Reading side-chain swaps in a minibinder against a copper monooxygenase domain

The starting design is a helical minibinder of 94 residues that lays its first two helices against the target, a copper type II ascorbate-dependent monooxygenase C-terminal domain-containing protein from Myxococcia.

Target sequence: MRSLSVLIPFTLLAACAQQGASEGIQPTHSHSFEPIMVERGEEVADVCQSWTLDNDEPLFVSKIRQTNGGAWHHSNWFFVPETTYPGPDGTWDCDDRGFHDVTAGLEGGAFFAQSTQTLQELQAFQQGAVLEIPPRHKIVGGVHLVNVSAGALETALRFDIETVHEDQVEVRLRPIAFTNTALDIEPQAESRYGMTCDLGPQFQSVLGEPPDYSIYYVLAHYHEWGNYFRLSFVDDSGAERTIFELENSIGEPLGITLDPPIPSLGAGRLRVECGYLNDTDRRLTYGLAGKEMCVFLAYSDADLKIGASSAENTAMGPNEDGVFMNETACGPLLAVRAD

Starting binder: STEEDRNYYSAFQQGFADILGESIDDPKKAFKRMIQFLDRLKKFFSKPVADLIDEILEKIKKQKNSPEVSSMTPEQVEAFFNPLRDKILDKIMS

The predicted pose of the binder on its target:
Amino acid sequence: MRSLSVLIPFTLLAACAQQGASEGIQPTHSHSFEPIMVERGEEVADVCQSWTLDNDEPLFVSKIRQTNGGAWHHSNWFFVPETTYPGPDGTWDCDDRGFHDVTAGLEGGAFFAQSTQTLQELQAFQQGAVLEIPPRHKIVGGVHLVNVSAGALETALRFDIETVHEDQVEVRLRPIAFTNTALDIEPQAESRYGMTCDLGPQFQSVLGEPPDYSIYYVLAHYHEWGNYFRLSFVDDSGAERTIFELENSIGEPLGITLDPPIPSLGAGRLRVECGYLNDTDRRLTYGLAGKEMCVFLAYSDADLKIGASSAENTAMGPNEDGVFMNETACGPLLAVRAD
Amino acid sequence: STEEDRNYYSAFQQGFADILGESIDDPKKAFKRMIQFLDRLKKFFSKPVADLIDEILEKIKKQKNSPEVSSMTPEQVEAFFNPLRDKILDKIMS
């Protein structure tokens, strides 16, 4: 009883940080997808939606707002060449065209990621910072709906995007995304997972220079057992400097605009930490419904698209407070030029 | 392999893990998705890695077309794919 009451106040504090973004957009493009009917208790997966932009020129996107009618558990959206996953716009079976998040992110780029099961979420950058969508592109996303309400629901997702003219562009942003897949969360316990990735080798290999970049936007993603998230720079001495820290459960957007952007200041590593209070009788592993996640998406001015997944996890045992501590090794990075 | 191939290690590993995790209980779906994923991903790799992926794609397609595929257990699906994954990862890092 007591622990549940304490958790509720902490989630509200993080939610307050996101409240001010709801009306901060002047849309230049908008799209509403076809409604999807979701029966009571139904889970819809393996469904994709696409929207061809018909843009003969690049688009310089400063803000994206997602709104929906409910049941939107999670969705990841990409801009890709309009010839990728060929076929008519609308709603289609993801398997019919071979959609996958990884290949969409490589063939194009991350457009928008839904952090939680909210009715709306705003991704916004400081003035002069943009995502560049090349000419003749489309928006594609894989959707995951779960209807936990009392009756059938007809729901649709809408995007509103704000674009600027090229002469207003000061910086083009690229994604950094880490996923810790090595979760093995003890039943009836609190656990913490940290993963630190060294970007130095990939910056040197691809750009011929050490890491020197700033982070403009961060979102966290975890499920209902998550109670902590932290993203930090780590320098050569091992000193950590927090970029974004969150102590809440799901229910409100978990993304934040960093204005001013937060610079690496010569730190060559990034560390992601996720914490969980597992009040169930089962182990929670990495995955979709009924499981957990430890994910962030950030946008930075680095000239790289950067991704990481986990390698081996080491259980460090409980700390003085009984929290099970874990250190997860970083796997080899995705790092490609952002051209 | 090349240094640039290593830049795609994480993408290969993540996509491979996602497909198995999402579809291991439906072997026909898992095989279809893996074929689609590998066929699309191979173009980001150098010729030595892409040629290995093509060789592995032929093995996957052959197994998908066998009458036994629909009855594979999750353990049998893992036993089929994990060595193939490891062979590609080893090539990327070689």
């Amino acid at each position: 009883m007591r622990s549940l009451s304490v958790l509720i106040p902490f989630t509200l504090l993080a939610a307050c940080a996101q409240q001010g973004a709801s009306e901060g957009i002047q849309p230049t493009h908008s799209h509403s997808f076809e409604p999807i009917m979701v029966e009571r208790g139904e889970e819809v997966a393996d469904v994709c939606q696409s929207w061809t932009l018909d843009n003969d020129e690049p688009l310089f996107v400063s803000k994206i707002r997602q709104t929906n009618g409910g049941a939107w558990h999670h969705s990841n959206w990409f801009f890709v060449p309009e010839t990728t996953y060929p076929g008519p716009d609308g709603t289609w079976d993801c398997d019919d065209r071979g959609f996958h998040d990884v290949t969409a992110g490589l063939e194009g780029g991350a457009f928008f990621a839904q952090s939680t099961q909210t009715l709306q979420e705003l991704q916004a950058f400081q003035q002069g910072a943009v995502l560049e969508i090349p000419p003749r592109h489309k928006i594609v996303g894989g959707v995951h709906l779960v209807n936990v309400s009392a009756g059938a629901l007809e729901t649709a997702l809408r995007f509103d995007i704000e674009t600027v003219h090229e002469d207003q562009v000061e910086v083009r942003l690229r994604p950094i995304a880490f996923t810790n897949t090595a979760l093995d969360i003890e039943p009836q316990a609190e656990s913490r997972y940290g993963m630190t990735c060294d970007l130095g080798p990939q910056f040197q290999s691809v750009l011929g220079e050490p890491p020197d970049y700033s982070i403009y936007y961060v979102l966290a993603h975890y499920h209902e057992w998550g109670n902590y998230f932290r993203l930090s720079f780590v320098d050569d001495s091992g000193a950590e400097r927090t970029i974004f820290e969150l102590e809440n459960s799901i229910g409100e957007p978990l993304g934040i605009t960093l204005d001013p952007p937060i610079p690496s200041l010569g730190a060559g590593r990034l560390r992601v930490e996720c914490g969980y209070l597992n009040d169930t009788d089962r182990r929670l592993t990495y995955g979709l419904a009924g499981k957990e996640m430890c994910v962030f998406l950030a946008y930075s001015d680095a000239d790289l698209k950067i991704g990481a997944s986990s390698a081996e996890n080491t259980a460090m045992g409980p700390n003085e407070d009984g929290v099970f501590m874990n250190e997860t090794a970083c796997g080899p990075l995705l790092a490609v030029r952002a051209d | 392999s090349t240094e640039e191939d290593r830049n795609y290690y994480s993408a290969f590993q993540q996509g491979f893990a996602d497909i198995l995790g999402e579809s291991i209980d439906d072997p026909k779906k898992a095989f279809k998705r893996m074929i689609q994923f590998l066929d699309r991903l191979k173009k980001f790799f150098s010729k030595p890695v892409a040629d290995l992926i093509d060789e592995i794609l032929e093995k996957i397609k052959k197994q998908k077309n066998s009458p036994e595929v629909s009855s594979m257990t999750p353990e049998q699906v893992e036993a089929f794919f994990n060595p193939l994954r490891d062979k590609i990862l080893d090539k990327i890092m070689s």

Helix 1 runs from the target's P332 and L334 past V102 to H100. Helix 2 covers the target's T103 and L106 and forms salt bridges with its D46, D95 and E107. Nothing here is measured in a lab: every structure and every effect is a computer prediction. Each candidate carries one or two swaps in the binder and is compared with the baseline, the best design so far.

Is L41→Y expected to increase the binder's affinity for the target?

Result: No; a decrease is expected. L41, on helix 2, only grazes the target's L106. Tyrosine reaches both V102 and L106, but the binder's F44 loses contact with target E107, suggesting that the ring crowds its neighbours.

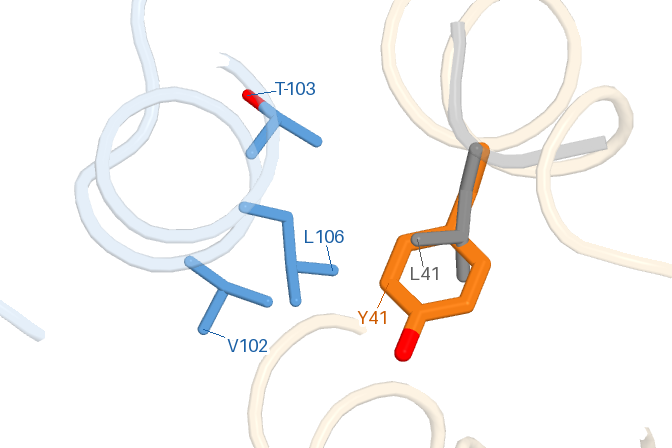
L41→Y, with the old side chain gray, the new one orange, and target V102, T103 and L106 blue. These views use one predicted model apiece and draw its polar contacts as dashes; the text goes by what most predictions agree on, which may be fewer bonds.

Assume L41→Q is introduced instead. Is binding predicted to drop?

Result: Yes, it is predicted to drop. Glutamine only brushes the target, while binder F37 comes away from target V102 and T103, and binder F44 from E107. A polar amide probably suits this largely hydrophobic patch poorly.

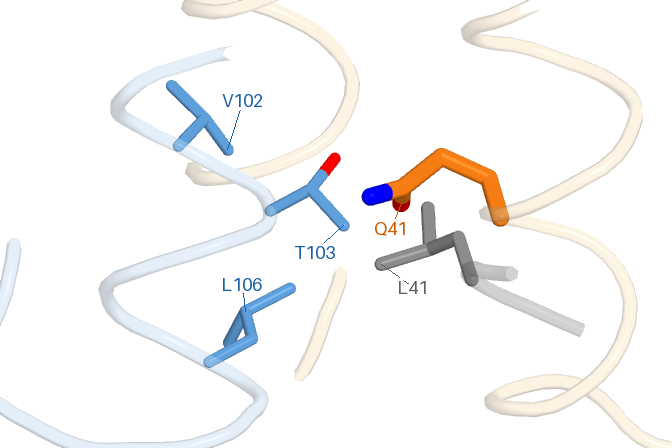
L41→Q beside target V102, T103 and L106.

How would binding shift if the binder took on R40→K?

Result: It would probably not shift, and the baseline stays. On helix 2, lysine keeps arginine's contacts with target Y85 and T103, adds G98 and gives up the salt bridge to E107. That bridge appears dispensable.

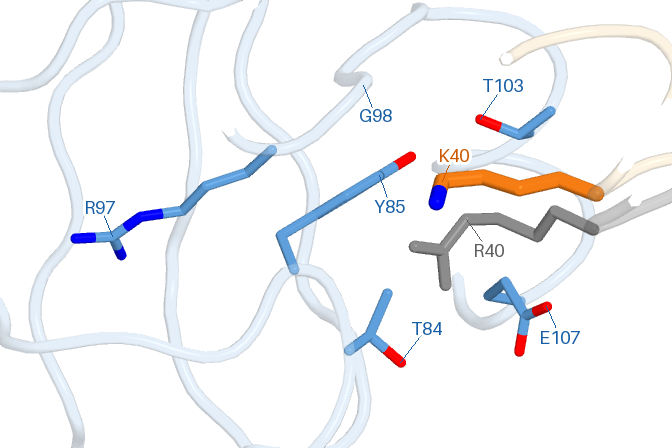
R40→K among target Y85, G98, T103 and E107.

Is A11→K with K29→G expected to enhance or reduce affinity?

Result: It is expected to reduce it. On helix 1, the new lysine presses against target V102, L106 and L334, an oily setting for a charge. On helix 2, glycine removes a salt bridge to target D46. Either swap could be responsible.

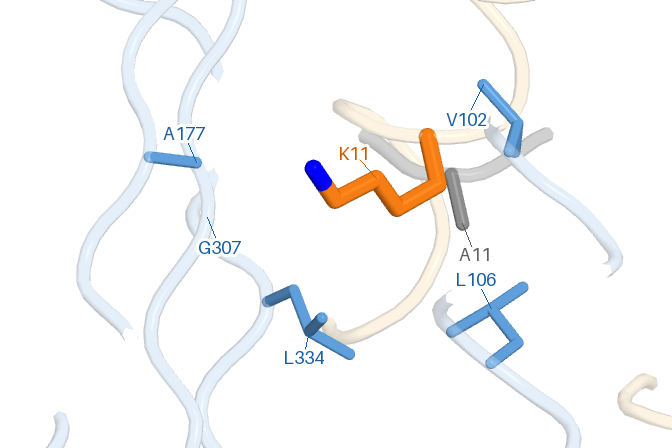
A11→K facing target V102, L106 and L334.

Are Q13→V and L41→I together expected to increase affinity?

Result: Yes, an increase is expected, and this candidate becomes the baseline. Both old side chains hardly reach the target, whereas V13, on helix 1, rests on its S309 and I41 on its L106. Binder S10 also gains a hydrogen bond to the backbone of target P332. Closer packing may explain the gain, though neither swap can take the credit alone.

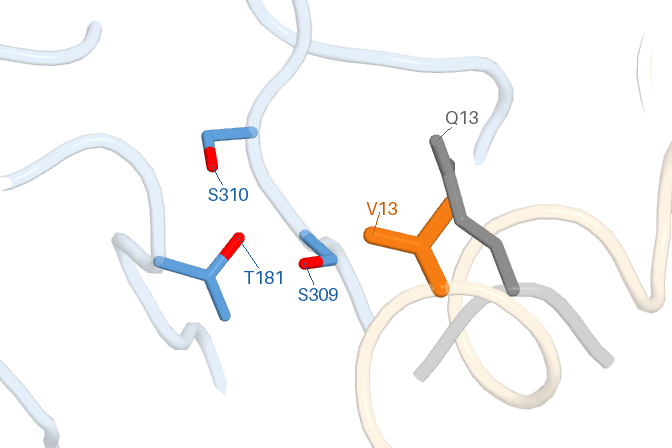
Q13→V near target T181, S309 and S310.

Suppose V13→Q and D18→L are made. Is binding predicted to fall?

Result: Yes, it is predicted to fall. Glutamine hydrogen-bonds to target S309, where valine only packs. Further along helix 1, leucine still touches target Y286 but loses aspartate's hydrogen bond to it and the contact with H100. Those losses are a plausible cause, although the swaps are not separated.

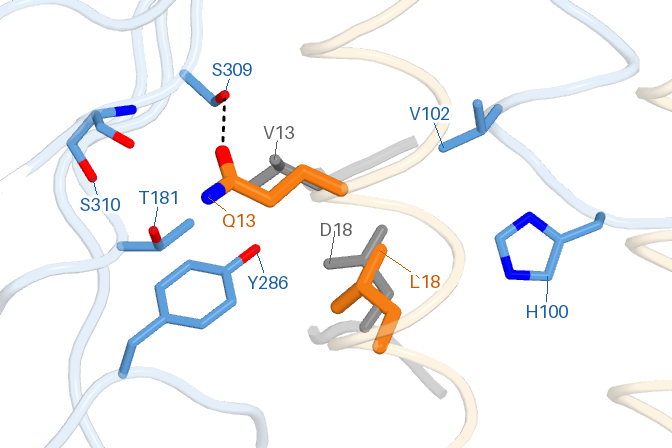
D18→L and V13→Q with target H100, Y286 and S309.

How would binding respond to R40→H?

Result: It would probably strengthen, so H40 joins the baseline. Histidine stays against target Y85 and T103 and replaces the salt bridge to E107 with packing and a hydrogen bond. The binder's F44 and Y8 regain contact with target E107 and V336, respectively. A compact polar ring seems to fit here better than a long charged chain.

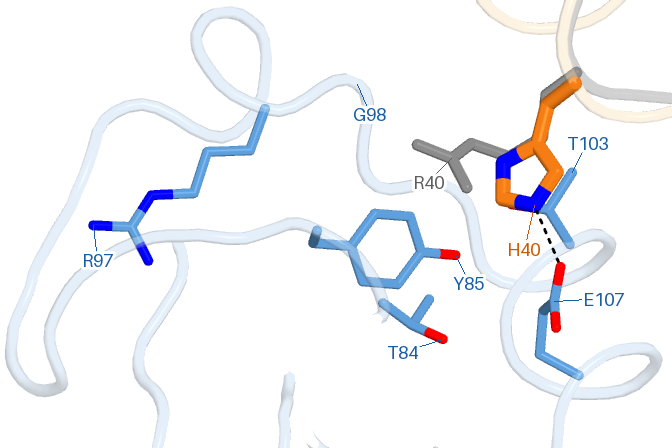
R40→H among target Y85, T103 and E107.

Is G15→S with I19→S expected to be affinity-enhancing or affinity-reducing?

Result: It is expected to be strongly reducing. S15 puts a side chain against target V102, where glycine probably lets helix 1 lie close. S19 trades packing on target H100 for a hydrogen bond, and binder F37 loses target T103. Crowding, lost hydrophobic contact or both could be the cause.

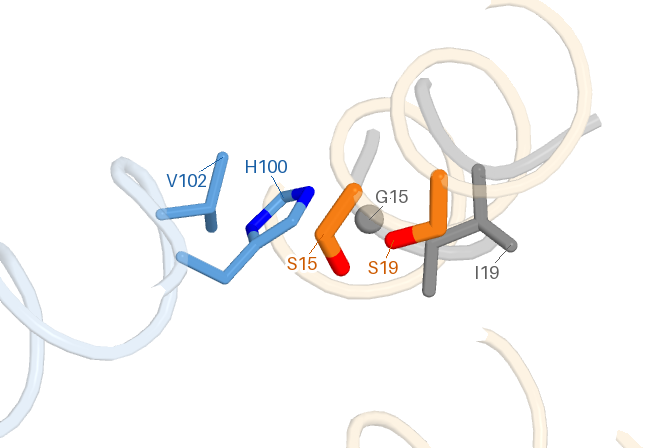
G15→S and I19→S opposite target H100 and V102.

Is V13→R with Q36→N expected to raise affinity?

Result: No; no change is expected, and neither swap is kept. Arginine exchanges packing on target S309 for a hydrogen bond to the backbone of S310. On helix 2, asparagine does what glutamine does, bonding to the backbone of target D95 and touching G98.

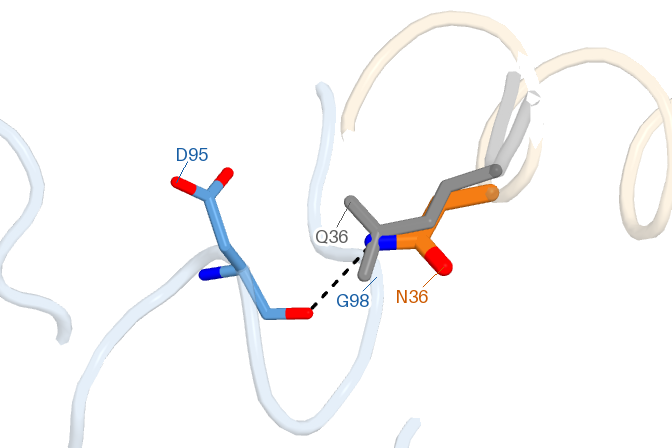
Q36→N beside target D95 and G98.

Assume N7→D and F37→L are introduced. Is binding predicted to drop?

Result: No, it is predicted to stay level, so the baseline stands. D7, on helix 1, forms a backbone-to-backbone hydrogen bond with target L334, which N7 only skims. On helix 2, leucine loses phenylalanine's packing on target V102 and T103. A gain and a loss may cancel, or both may be small.

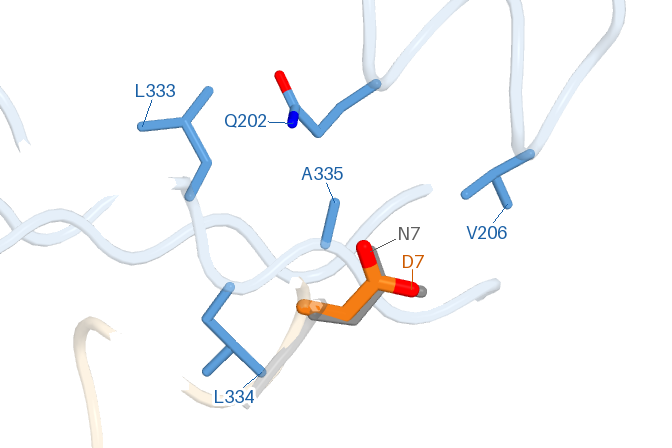
N7→D near target L333, L334 and A335.

How would binding shift with Q14→M and F44→Y?

Result: It would probably hold steady, and the baseline is unchanged. On helix 1, methionine still lies against target V102 and T179 but drops the hydrogen bonds to T179 and Y286. On helix 2, tyrosine keeps target L106 and hydrogen-bonds to E107. The preserved packing may be what counts.

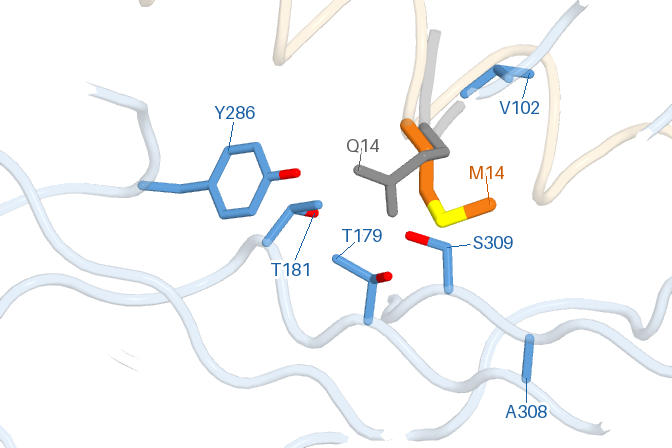
Q14→M among target V102, T179 and Y286.

Is A11→Y expected to enhance or reduce affinity?

Result: It is expected to reduce it. In this baseline, alanine sits against target L106, and tyrosine adds V102 and L334. The extra contacts do not explain the decline. Since the candidate with lysine here also fares worse, the space may suit only a small residue.

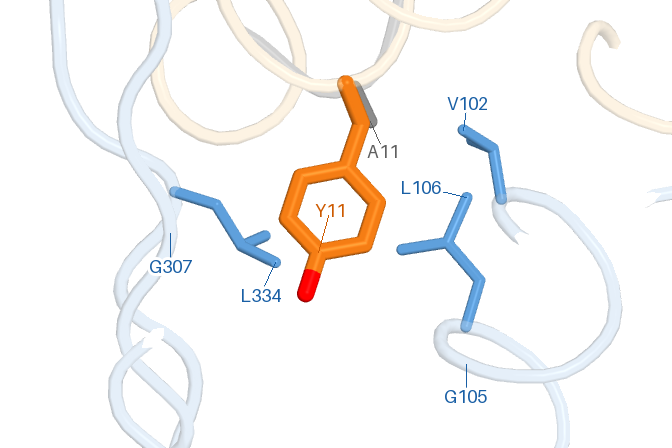
A11→Y facing target V102, L106 and L334.

Are S10→R and M93→R expected to increase affinity?

Result: No; a decrease is expected. On helix 1, serine hydrogen-bonds to the backbone of target G307 and L334, while arginine lies along P332 to L334 without those bonds. On helix 4, R93 loses methionine's contact with target P332. Either loss could matter.

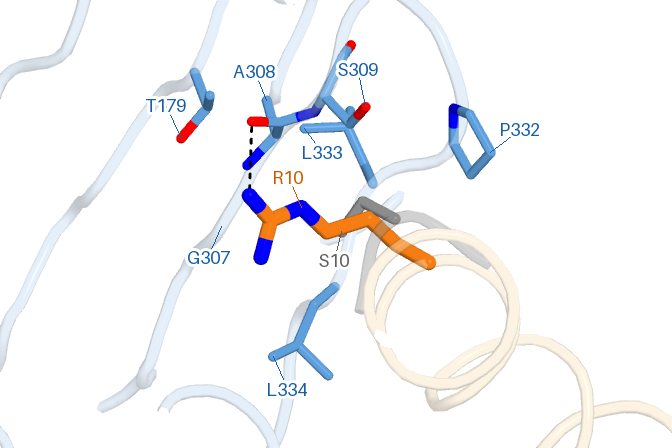
S10→R with target G307, S309, P332 and L334.

Suppose the binder takes on V13→Q and Q14→T. Is binding predicted to drop?

Result: No, it is predicted to rise, and both swaps enter the baseline. Q13 hydrogen-bonds to target S309 and the backbone of S310. T14 keeps the packing on target V102 and T179 and bonds to S309 in place of T179 and Y286. V13→Q also appears in the losing candidate with D18→L, so the accompanying swap seems to matter.

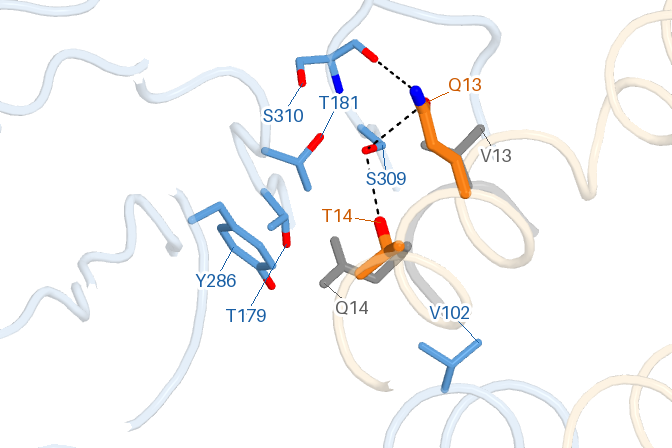
Q14→T and V13→Q with target V102, T179, S309 and S310.

How would binding change with Y9→V and H40→Y?

Result: It would likely weaken a great deal. On helix 1, valine still touches target P332, though with a smaller side chain. Y40 hydrogen-bonds to target E107 and the backbone of T103 but leaves Y85, and binder F44 loses E107. Tyrosine may be too long for this site, but the valine could share the blame.

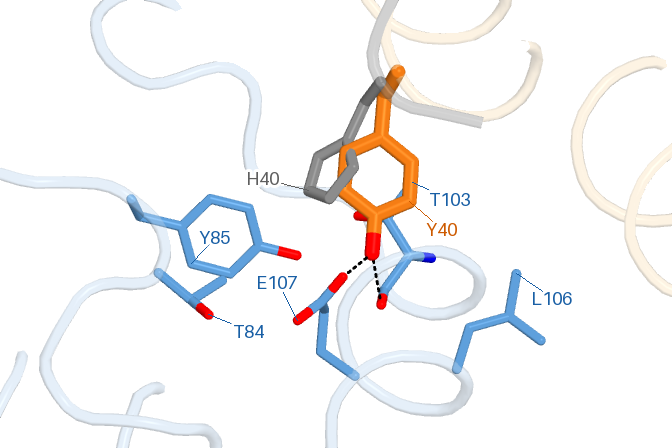
H40→Y among target Y85, T103 and E107.

Is I41→Y expected to be affinity-enhancing or affinity-reducing?

Result: It is expected to be sharply reducing. Tyrosine adds target V102 to isoleucine's contact with L106, while the binder's A11 and T14 lose their hold on L106 and V102, respectively. As with L41→Y, the ring appears to gain its contacts at its neighbours' expense.

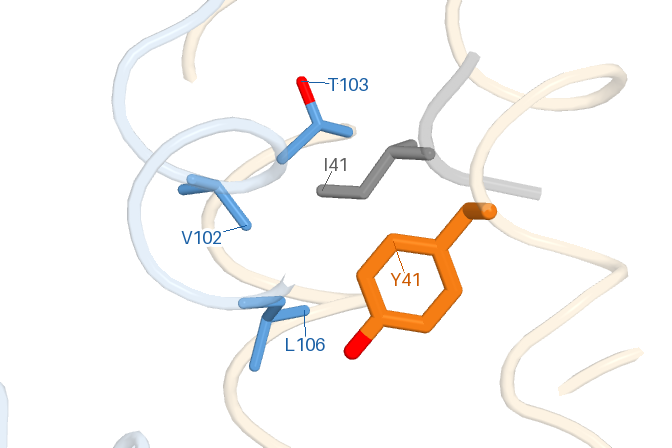
I41→Y beside target V102, T103 and L106.

The best design overall is the baseline reached with V13→Q and Q14→T. It differs from the start by Q14→T, R40→H and L41→I, with position 13 back at glutamine. It is predicted to bind far better than the start, through a confidently modelled interface.

Final binder: STEEDRNYYSAFQTGFADILGESIDDPKKAFKRMIQFLDHIKKFFSKPVADLIDEILEKIKKQKNSPEVSSMTPEQVEAFFNPLRDKILDKIMS

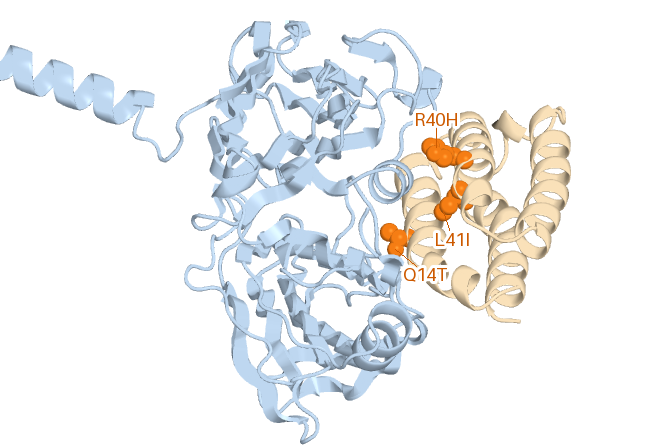
The final complex, with the target pale blue, the binder pale orange and the side chains that differ from the start as orange spheres.

The predictions favor a binder that covers the target's V102 and L106 without crowding them. In the best design, Y8, F37 and F44 supply aromatic surface, I41 a medium-sized hydrophobic side chain, and A11 and G15 stay small. Candidates with leucine at 37 or tyrosine at 44 hold level.

Around that patch, they favor compact polar side chains: histidine at binder position 40 against target Y85, T103 and E107, and threonine at 14, together with glutamine at 13, bonding to target S309. On the evidence of paired swaps, they also favor keeping binder S10 on the target's backbone, D18 on its Y286, I19 on its H100, K29 near its D46 and M93 on its P332.

They disfavor tyrosine or glutamine at binder position 41, large residues at 11, serines at both 15 and 19, and tyrosine at 40 combined with valine at 9. A side chain that touches more of this target is not necessarily predicted to help, especially when its neighbours lose contact.